Scientist: The target is the type III secretion protein HrpB1: MLNAMMSVFSGGMRIGAMPELHDVLGALRAWQPDSPLADVCEARLLINQTEWREAANLLRHVTSRHANLPVVSALYALCLFMQHDDEWRRAATDAVDTGNDTAIAIVARFLNVPNDEAASVHGPELSTRVLAAIETTHALEHG

The starting nanobody, numbered sequentially along its chain, is: EVQLVESGGGVVQPGGSLRLSCVASRILSDRSHTAWYRQTPGNQRDWLATIFNRGSKKYADSVKGRFTVSRDNAKNTVYLQMNSLRPEDTALYYCRDGRIGYWGQGTLVTVSS

This is the structural model for those sequences.
């Protein structure tokens, strides 16, 4: 049931079905008030609306109460990155450390790292290229 | 500067097994993931497998089910267990840490038919 609800939520995000997304969020909060899933869904809505600070605050709350949520680390890194908050590098590194494909892809996307199969076959794989991009941005800030 | 050193290569018959080792020159407090690659004559290095700090593992389709990556943190070593070896697995094998940007000399694996 939770997996089905999350699939519907992700599908709604893809097509921009905002009233339906709010209904799903309301159901998640009623059904599982202590679960981080509703907070993650709300953070995704805030990100879609470019409310970076509010999304980061919510995701920070999730990370303080729950471990091993790879996508949360990646979305948190994105929000910090968009706010120019220096802590984004640690959050992005945490996301890569999970090995989760979705988390790594999120970081790759906001760092403009190509995520195509040809690049992965003939050179360093995506996670290595993403980590290099994190380091490169750090070098520019010090230089 | 930290270096990764590959070892454990050798000559083996088809269907055989080998275990490669990837040892860091010193213990790293801020480790990244470790990935294995191989290079055949005249070709670029191909990615094979990665083990992440949190323990998850990924494999290239060409080695899924035959190769297993693992880590022993006490020995600061990452392993590549290679089973059911084929002549096309003959290559120079490298490991690389995501934060360490240098390639080592590699370890040669020869699978002779």
């Amino acid at each position: 049931m939770l997996n089905a609800m999350m699939s519907v939520f992700s599908g709604g995000m893809r097509i921009g079905a905002m009233p339906e997304l709010h209904d799903v969020l309301g159901a998640l909060r009623a059904w599982q008030p202590d679960s981080p899933l509703a907070d993650v869904c709300e953070a995704r809505l805030l990100i879609n609306q470019t409310e970076w600070r509010e999304a980061a605050n919510l995701l920070r709350h999730v990370t303080s109460r729950h471990a091993n949520l790879p996508v949360v680390s990646a979305l948190y890194a994105l929000c910090l990155f968009m706010q120019h908050d220096d802590e984004w590098r640690r959050a992005a590194t945490d996301a890569v450390d999970t090995g989760n494909d979705t988390a790594i892809a999120i970081v790759a996307r906001f760092l403009n790292v190509p995520n195509d199969e040809a690049a992965s076959v003939h050179g360093p794989e995506l996670s290595t290229r993403v980590l290099a991009a994190i380091e490169t941005t750090h070098a520019l800030e010090h230089g | 500067e930290v270096q990764l050193v590959e070892s454990g290569g050798g000559v083996v018959q088809p269907g055989g097994s080998l275990r490669l080792s990837c040892v860091a020159s010193r213990i790293l407090s801020d480790r990244s993931h470790t990935a294995w690659y191989r290079q055949t004559p005249g070709n670029q290095r191909d990615w094979l497998a990665t083990i992440f700090n949190r323990g998850s593992k990924k494999y290239a389709d060409s080695v899924k089910g035959r190769f297993t990556v693992s880590r022993d943190n006490a020995k600061n070593t990452v392993y590549l267990q290679m089973n059911s070896l084929r002549p096309e697995d003959t290559a120079l094998y490298y490991c690389r840490d995501g934060r360490i940007g240098y390639w080592g000399q590699g370890t040669l694996v020869t699978v002779s038919s």

All structures and binding outcomes here are computational predictions, and none has been measured.

Is binding up, down or flat after the binder mutations Ser56Tyr + Gly98Leu?

Colleague: Predicted binding is far down. In CDR2, Ser56 hydrogen-bonds to the backbone of target Thr98, while in CDR3, Gly98 grazes target Thr128 and Leu131. The variant has no reliable placement, and neither mutation can be blamed alone.

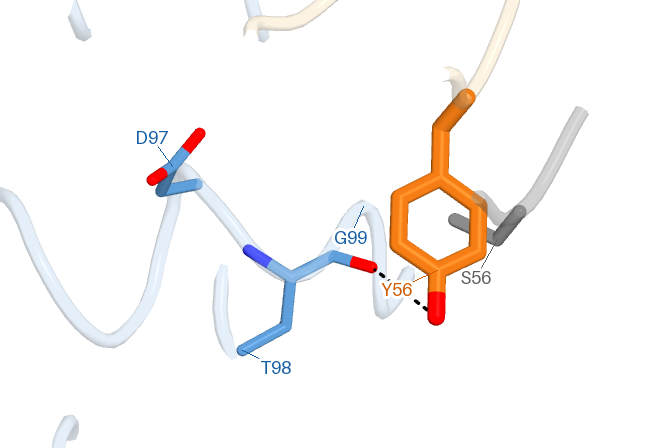
Ser56Tyr near target Asp97, Thr98 and Gly99, with the old side chain gray, the new one orange and target residues blue. In every panel, a dashed line is a polar contact in that particular model; the description keeps to bonds found in a majority of the models.

Scientist: Does the Phe52Ser variant bind less or more avidly than the running best, still the starting design?

Colleague: Much less avidly, by prediction. The CDR2 ring rests against target Gly99, Ile104 and Ser127. Serine is probably too small to cover that patch.

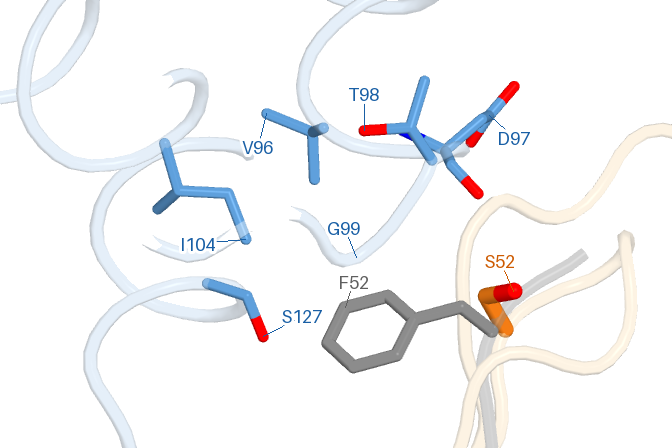
Phe52Ser overlaid on the earlier pose, near target Gly99, Ile104 and Ser127.

Scientist: Does Arg96His + Gly98Asp make the binder stickier?

Colleague: No, it is modelled as far less sticky. Both original CDR3 residues only skim the target, Arg96 at Pro124 and Gly98 at Thr128 and Leu131. A carboxylate may be costly beside that largely nonpolar surface, but this step doesn't separate the mutations.

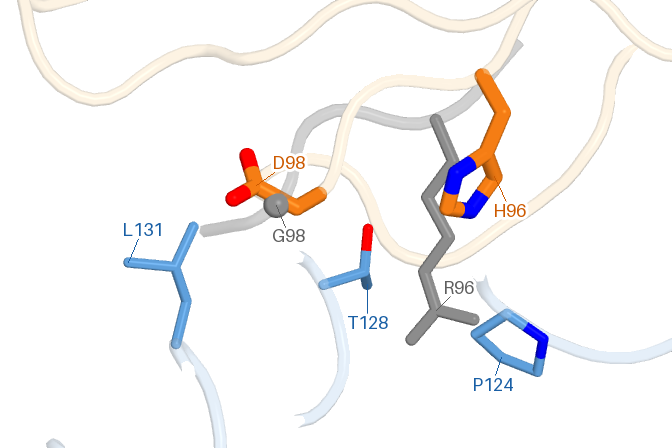
Arg96His + Gly98Asp near target Pro124, Thr128 and Leu131.

Scientist: Is His33Ala + Ser56Gly + Lys58Ala a favourable change?

Colleague: No, it is predicted to be highly unfavourable. His33 in CDR1 hydrogen-bonds to target Glu125, Ser127 and Thr128. Ser56 and Lys58 bond to the target backbone at Thr98 and Gly99 respectively, and Lys58 forms a salt bridge with target Asp101. Removing all three polar groups plausibly costs too much.

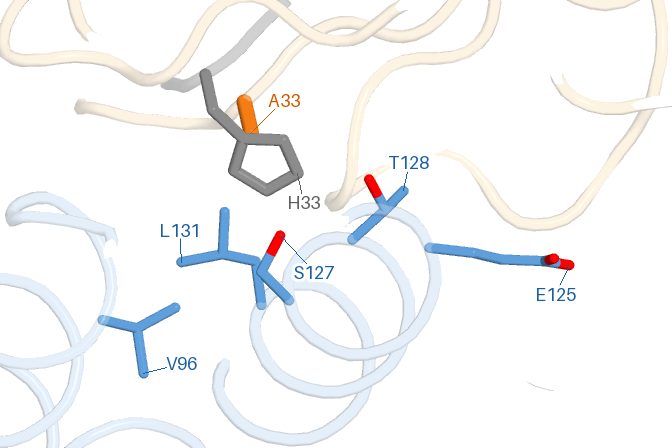
His33Ala near target Glu125, Ser127, Thr128 and Leu131.

Scientist: How would binding shift with Ala35Val + Phe52Tyr + Ser56Asn?

Colleague: It is expected to strengthen, and this becomes the running best. Val35 in CDR1 presses against target Glu125, which alanine hardly reaches. Tyr52 keeps the ring's contacts and adds a hydrogen bond to target Ser127. Asn56 bonds to the target backbone at Gly99 instead of Thr98. Any of the three could contribute.

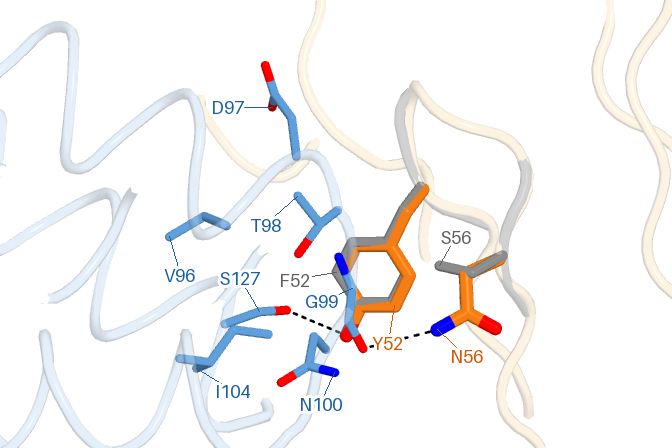
Phe52Tyr + Ser56Asn near target Thr98, Gly99, Ile104 and Ser127.

Scientist: Up, down or flat after Tyr52Glu?

Colleague: Sharply down, in the prediction. Glutamate replaces the ring lying against target Gly99, Ile104 and Ser127 with a flexible, charged group. Together with the serine result, this suggests that hydrogen-bonding ability cannot replace aromatic packing here.

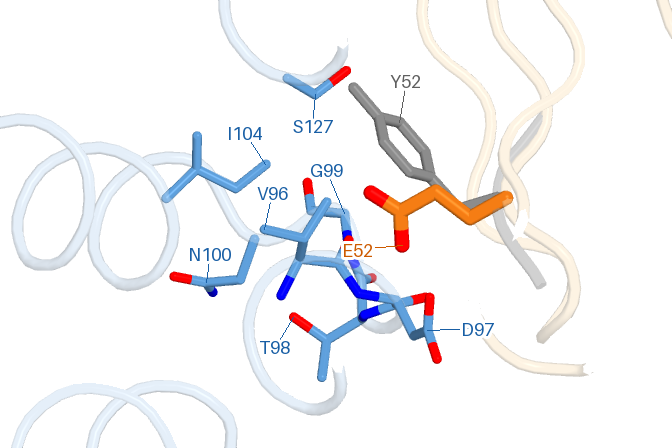
Tyr52Glu overlaid on the earlier pose, near target Gly99, Ile104 and Ser127.

Scientist: Does Asn53Tyr + Gly98Leu bind less or more avidly than the running best?

Colleague: More avidly, as modelled, and both are kept. Tyr53 in CDR2 stays against target Asp97 but gives up asparagine's hydrogen bond. Leu98 makes nonpolar contact with target Pro124 and Leu131. The binder also shifts: its Arg31 gains salt bridges to target Asp94 and Asp97, and its His33 trades hydrogen bonds to target Ser127 and Thr128 for one to Asp97.

Leu98 also features in the first step, so that loss may reflect Tyr56 or the different surrounding residues.

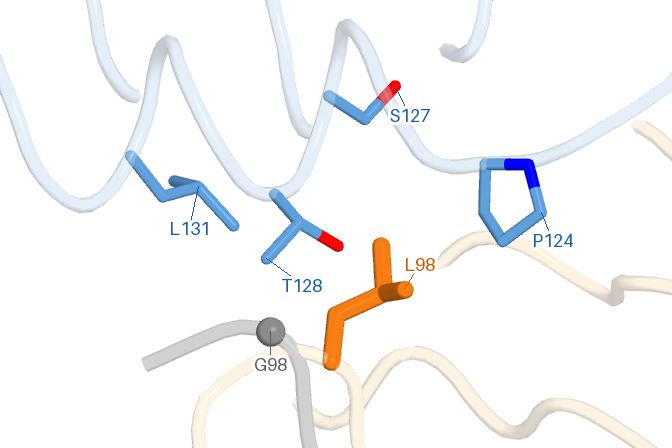
Gly98Leu near target Pro124, Thr128 and Leu131.

Scientist: Does Thr50Tyr make it stickier?

Colleague: No, it is computed to be much less sticky. Thr50 in CDR2 just brushes target Pro124. Tyrosine may be too bulky there, though the variant's placement is too uncertain to show a clash.

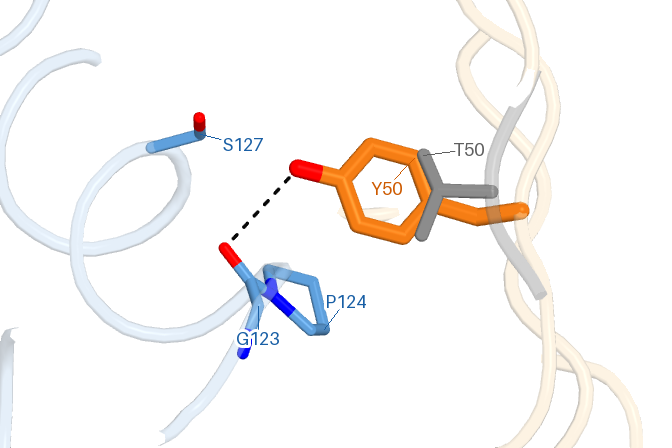
Thr50Tyr near target Gly123, Pro124 and Ser127.

Scientist: Is Thr50Ile + Tyr53Thr + Leu98Val favourable?

Colleague: No, the prediction is strongly unfavourable, despite new contacts. Ile50 meets target Gly123 and Pro124, Thr53 hydrogen-bonds to target Asp97, and Val98 touches target Thr128 instead of Pro124 while keeping Leu131. However, binder His33 and Arg54 lose hydrogen bonds to target Asp97, and Tyr52 loses its bond to target Ser127. Those losses may outweigh the gains.

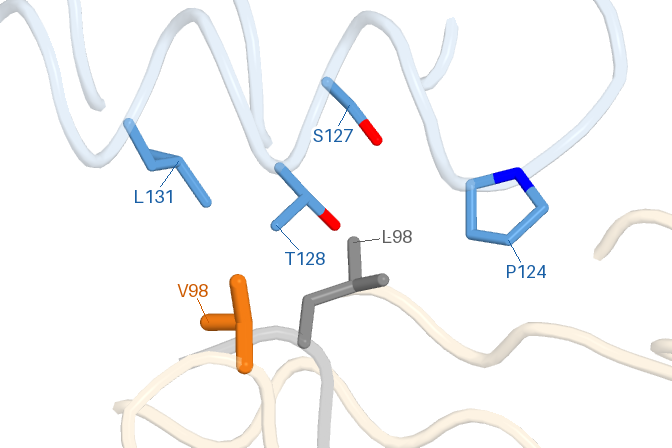
Leu98Val near target Pro124, Thr128 and Leu131.

Scientist: How would binding shift with Arg31Gly?

Colleague: It is expected to weaken greatly. Arg31 in CDR1 pairs with target Asp94 and Asp97 on a helix. Glycine removes both salt bridges and may also loosen the loop.

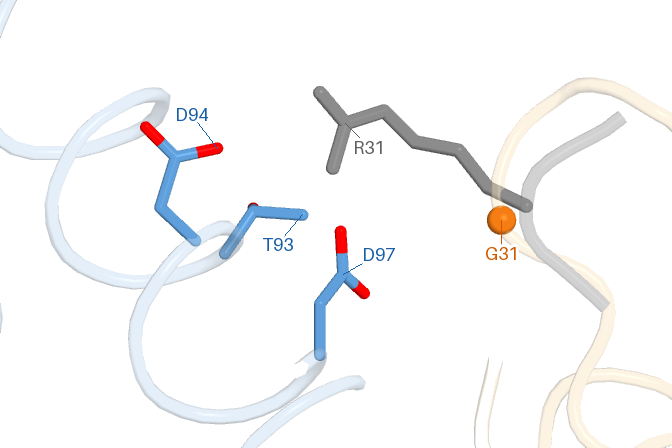
Arg31Gly near target Thr93, Asp94 and Asp97.

Scientist: Up, down or flat after Leu98Glu?

Colleague: Computed binding is far down. Leucine lies against target Pro124 and Leu131, which probably offer a charged group nothing in return for shedding its water.

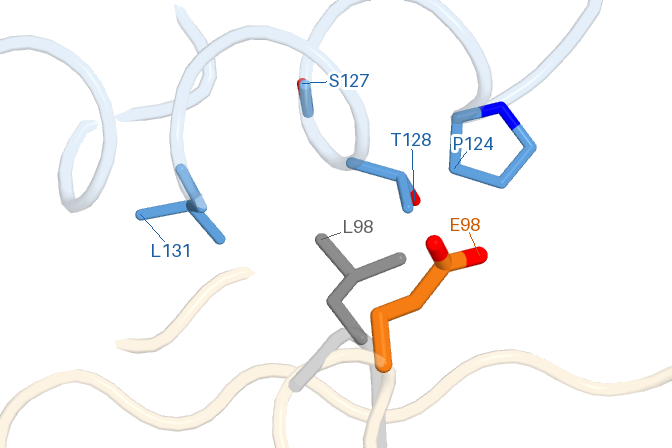
Leu98Glu overlaid on the earlier pose, near target Pro124 and Leu131.

Scientist: Does Asn56Gly + Leu98Ala bind less or more avidly?

Colleague: Far less avidly, by prediction. In the running best, Asn56 hydrogen-bonds to the target backbone at both Thr98 and Gly99. Glycine has no side chain for that, and alanine is probably too short to span target Pro124 and Leu131. Either loss could matter.

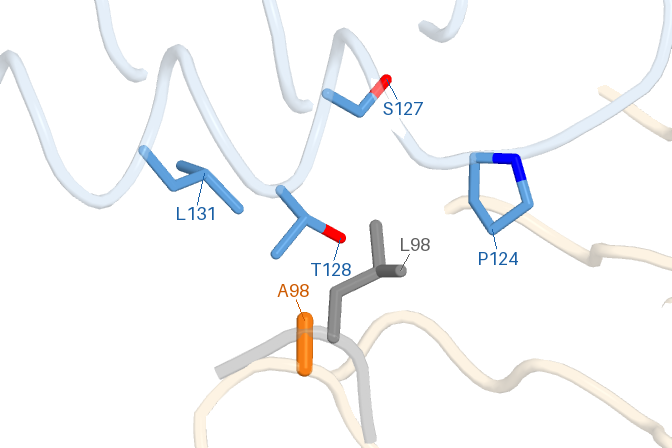
Leu98Ala overlaid on the earlier pose, near target Pro124 and Leu131.

Scientist: Does His33Asn + Tyr53Lys make the binder stickier?

Colleague: Yes, it is predicted to be stickier and becomes the running best. Asn33 keeps the hydrogen bond to target Asp97. Lys53 lies against that same aspartate, as binder Tyr52 now does too. Lysine's charge may suit this acidic patch, but binder Arg31 loses both salt bridges, so the contacts don't clearly explain the gain.

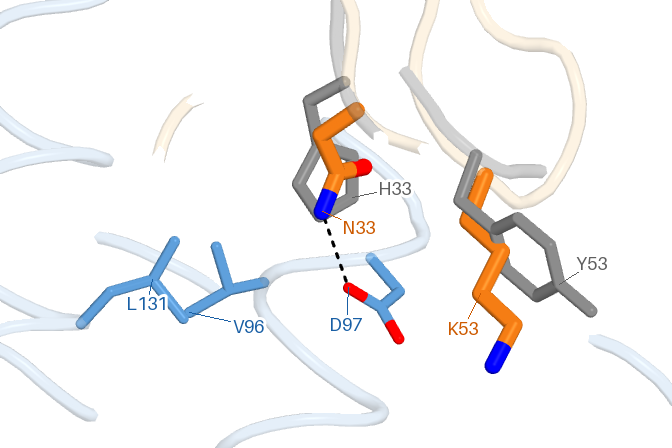
His33Asn + Tyr53Lys near target Val96, Asp97 and Leu131.

Scientist: Is Lys58Arg + Arg99Ile favourable?

Colleague: No, it is modelled as very unfavourable. Lys58 in CDR2 engages target Asp101 and the Gly99 backbone, while Arg99 in CDR3 leans on target Leu131. Arginine keeps lysine's charge but changes its shape, and isoleucine removes a positive charge near an acidic surface. Either might be responsible.

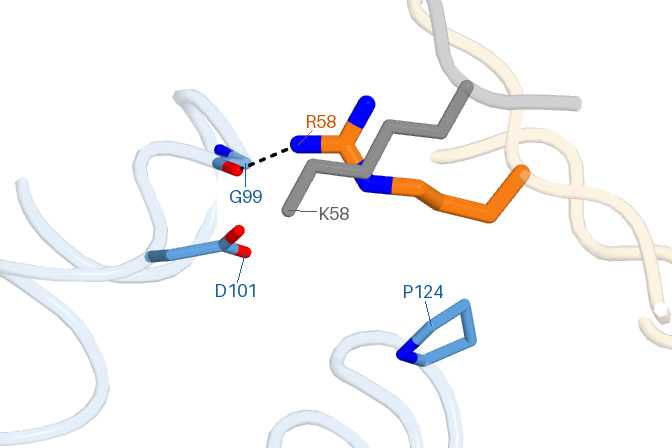
Lys58Arg near target Gly99, Asp101 and Pro124.

Scientist: How would binding shift with Arg54Tyr?

Colleague: It is predicted to strengthen, and the mutation stays. Like arginine, this CDR2 tyrosine rests on target Asp97 and Thr98. It lacks the backbone hydrogen bond to Asp97 but gains a hydrogen bond to target Asp94. That bond and the ring's flat face plausibly explain the improvement.

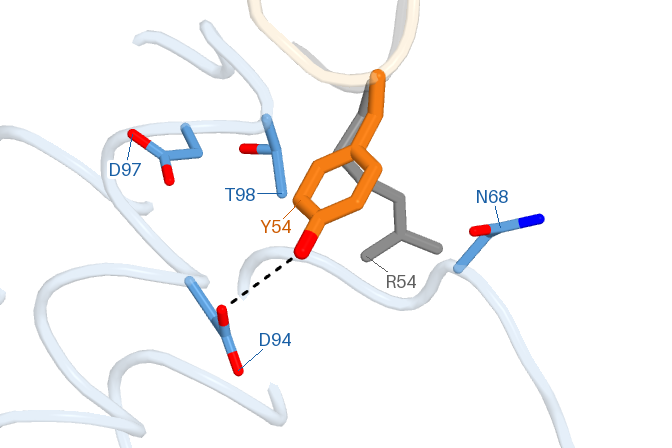
Arg54Tyr near target Asn68, Asp94, Asp97 and Thr98.

Scientist: Which design is best overall?

Colleague: The one carrying His33Asn + Ala35Val + Phe52Tyr + Asn53Lys + Arg54Tyr + Ser56Asn + Gly98Leu. Its interface is modelled with confidence, and its predicted binding is far better than the starting design's: EVQLVESGGGVVQPGGSLRLSCVASRILSDRSNTVWYRQTPGNQRDWLATIYKYGNKKYADSVKGRFTVSRDNAKNTVYLQMNSLRPEDTALYYCRDLRIGYWGQGTLVTVSS

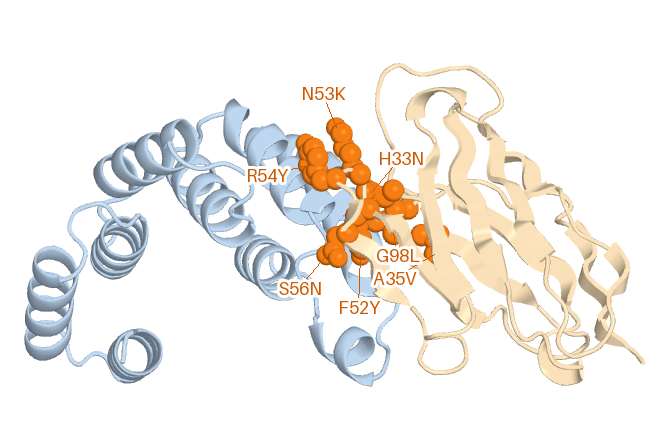
The final complex, with the target pale blue, the binder pale orange and side chains that differ from the start as orange spheres.

Scientist: What does this target want from a binder?

Colleague: The predictions favour a CDR2 that covers the helix end and loop from target Asp94 to Asp101. Single mutations support a ring at binder position 52 and tyrosine at 54. Binder Asn56 and Lys58 supply hydrogen-bond donors for the target backbone, with Lys58 also pairing with target Asp101.

Around target Asp97, they favour polar or positive partners: binder Asn33, Lys53 and Arg99, which forms a salt bridge with it in the final model. Binder Arg31 looks worth keeping, although its salt bridges don't persist.

Nonpolar side chains suit the neighbouring patch, where binder Val35 and framework Trp47 meet target Pro124, and binder Leu98 meets target Leu131.

The predictions argue against serine or glutamate at binder position 52, an acid at 98, tyrosine at 50 and glycine at 31. Trimming binder positions 56, 58 or 98 also looks risky, though that evidence comes only from combined mutations.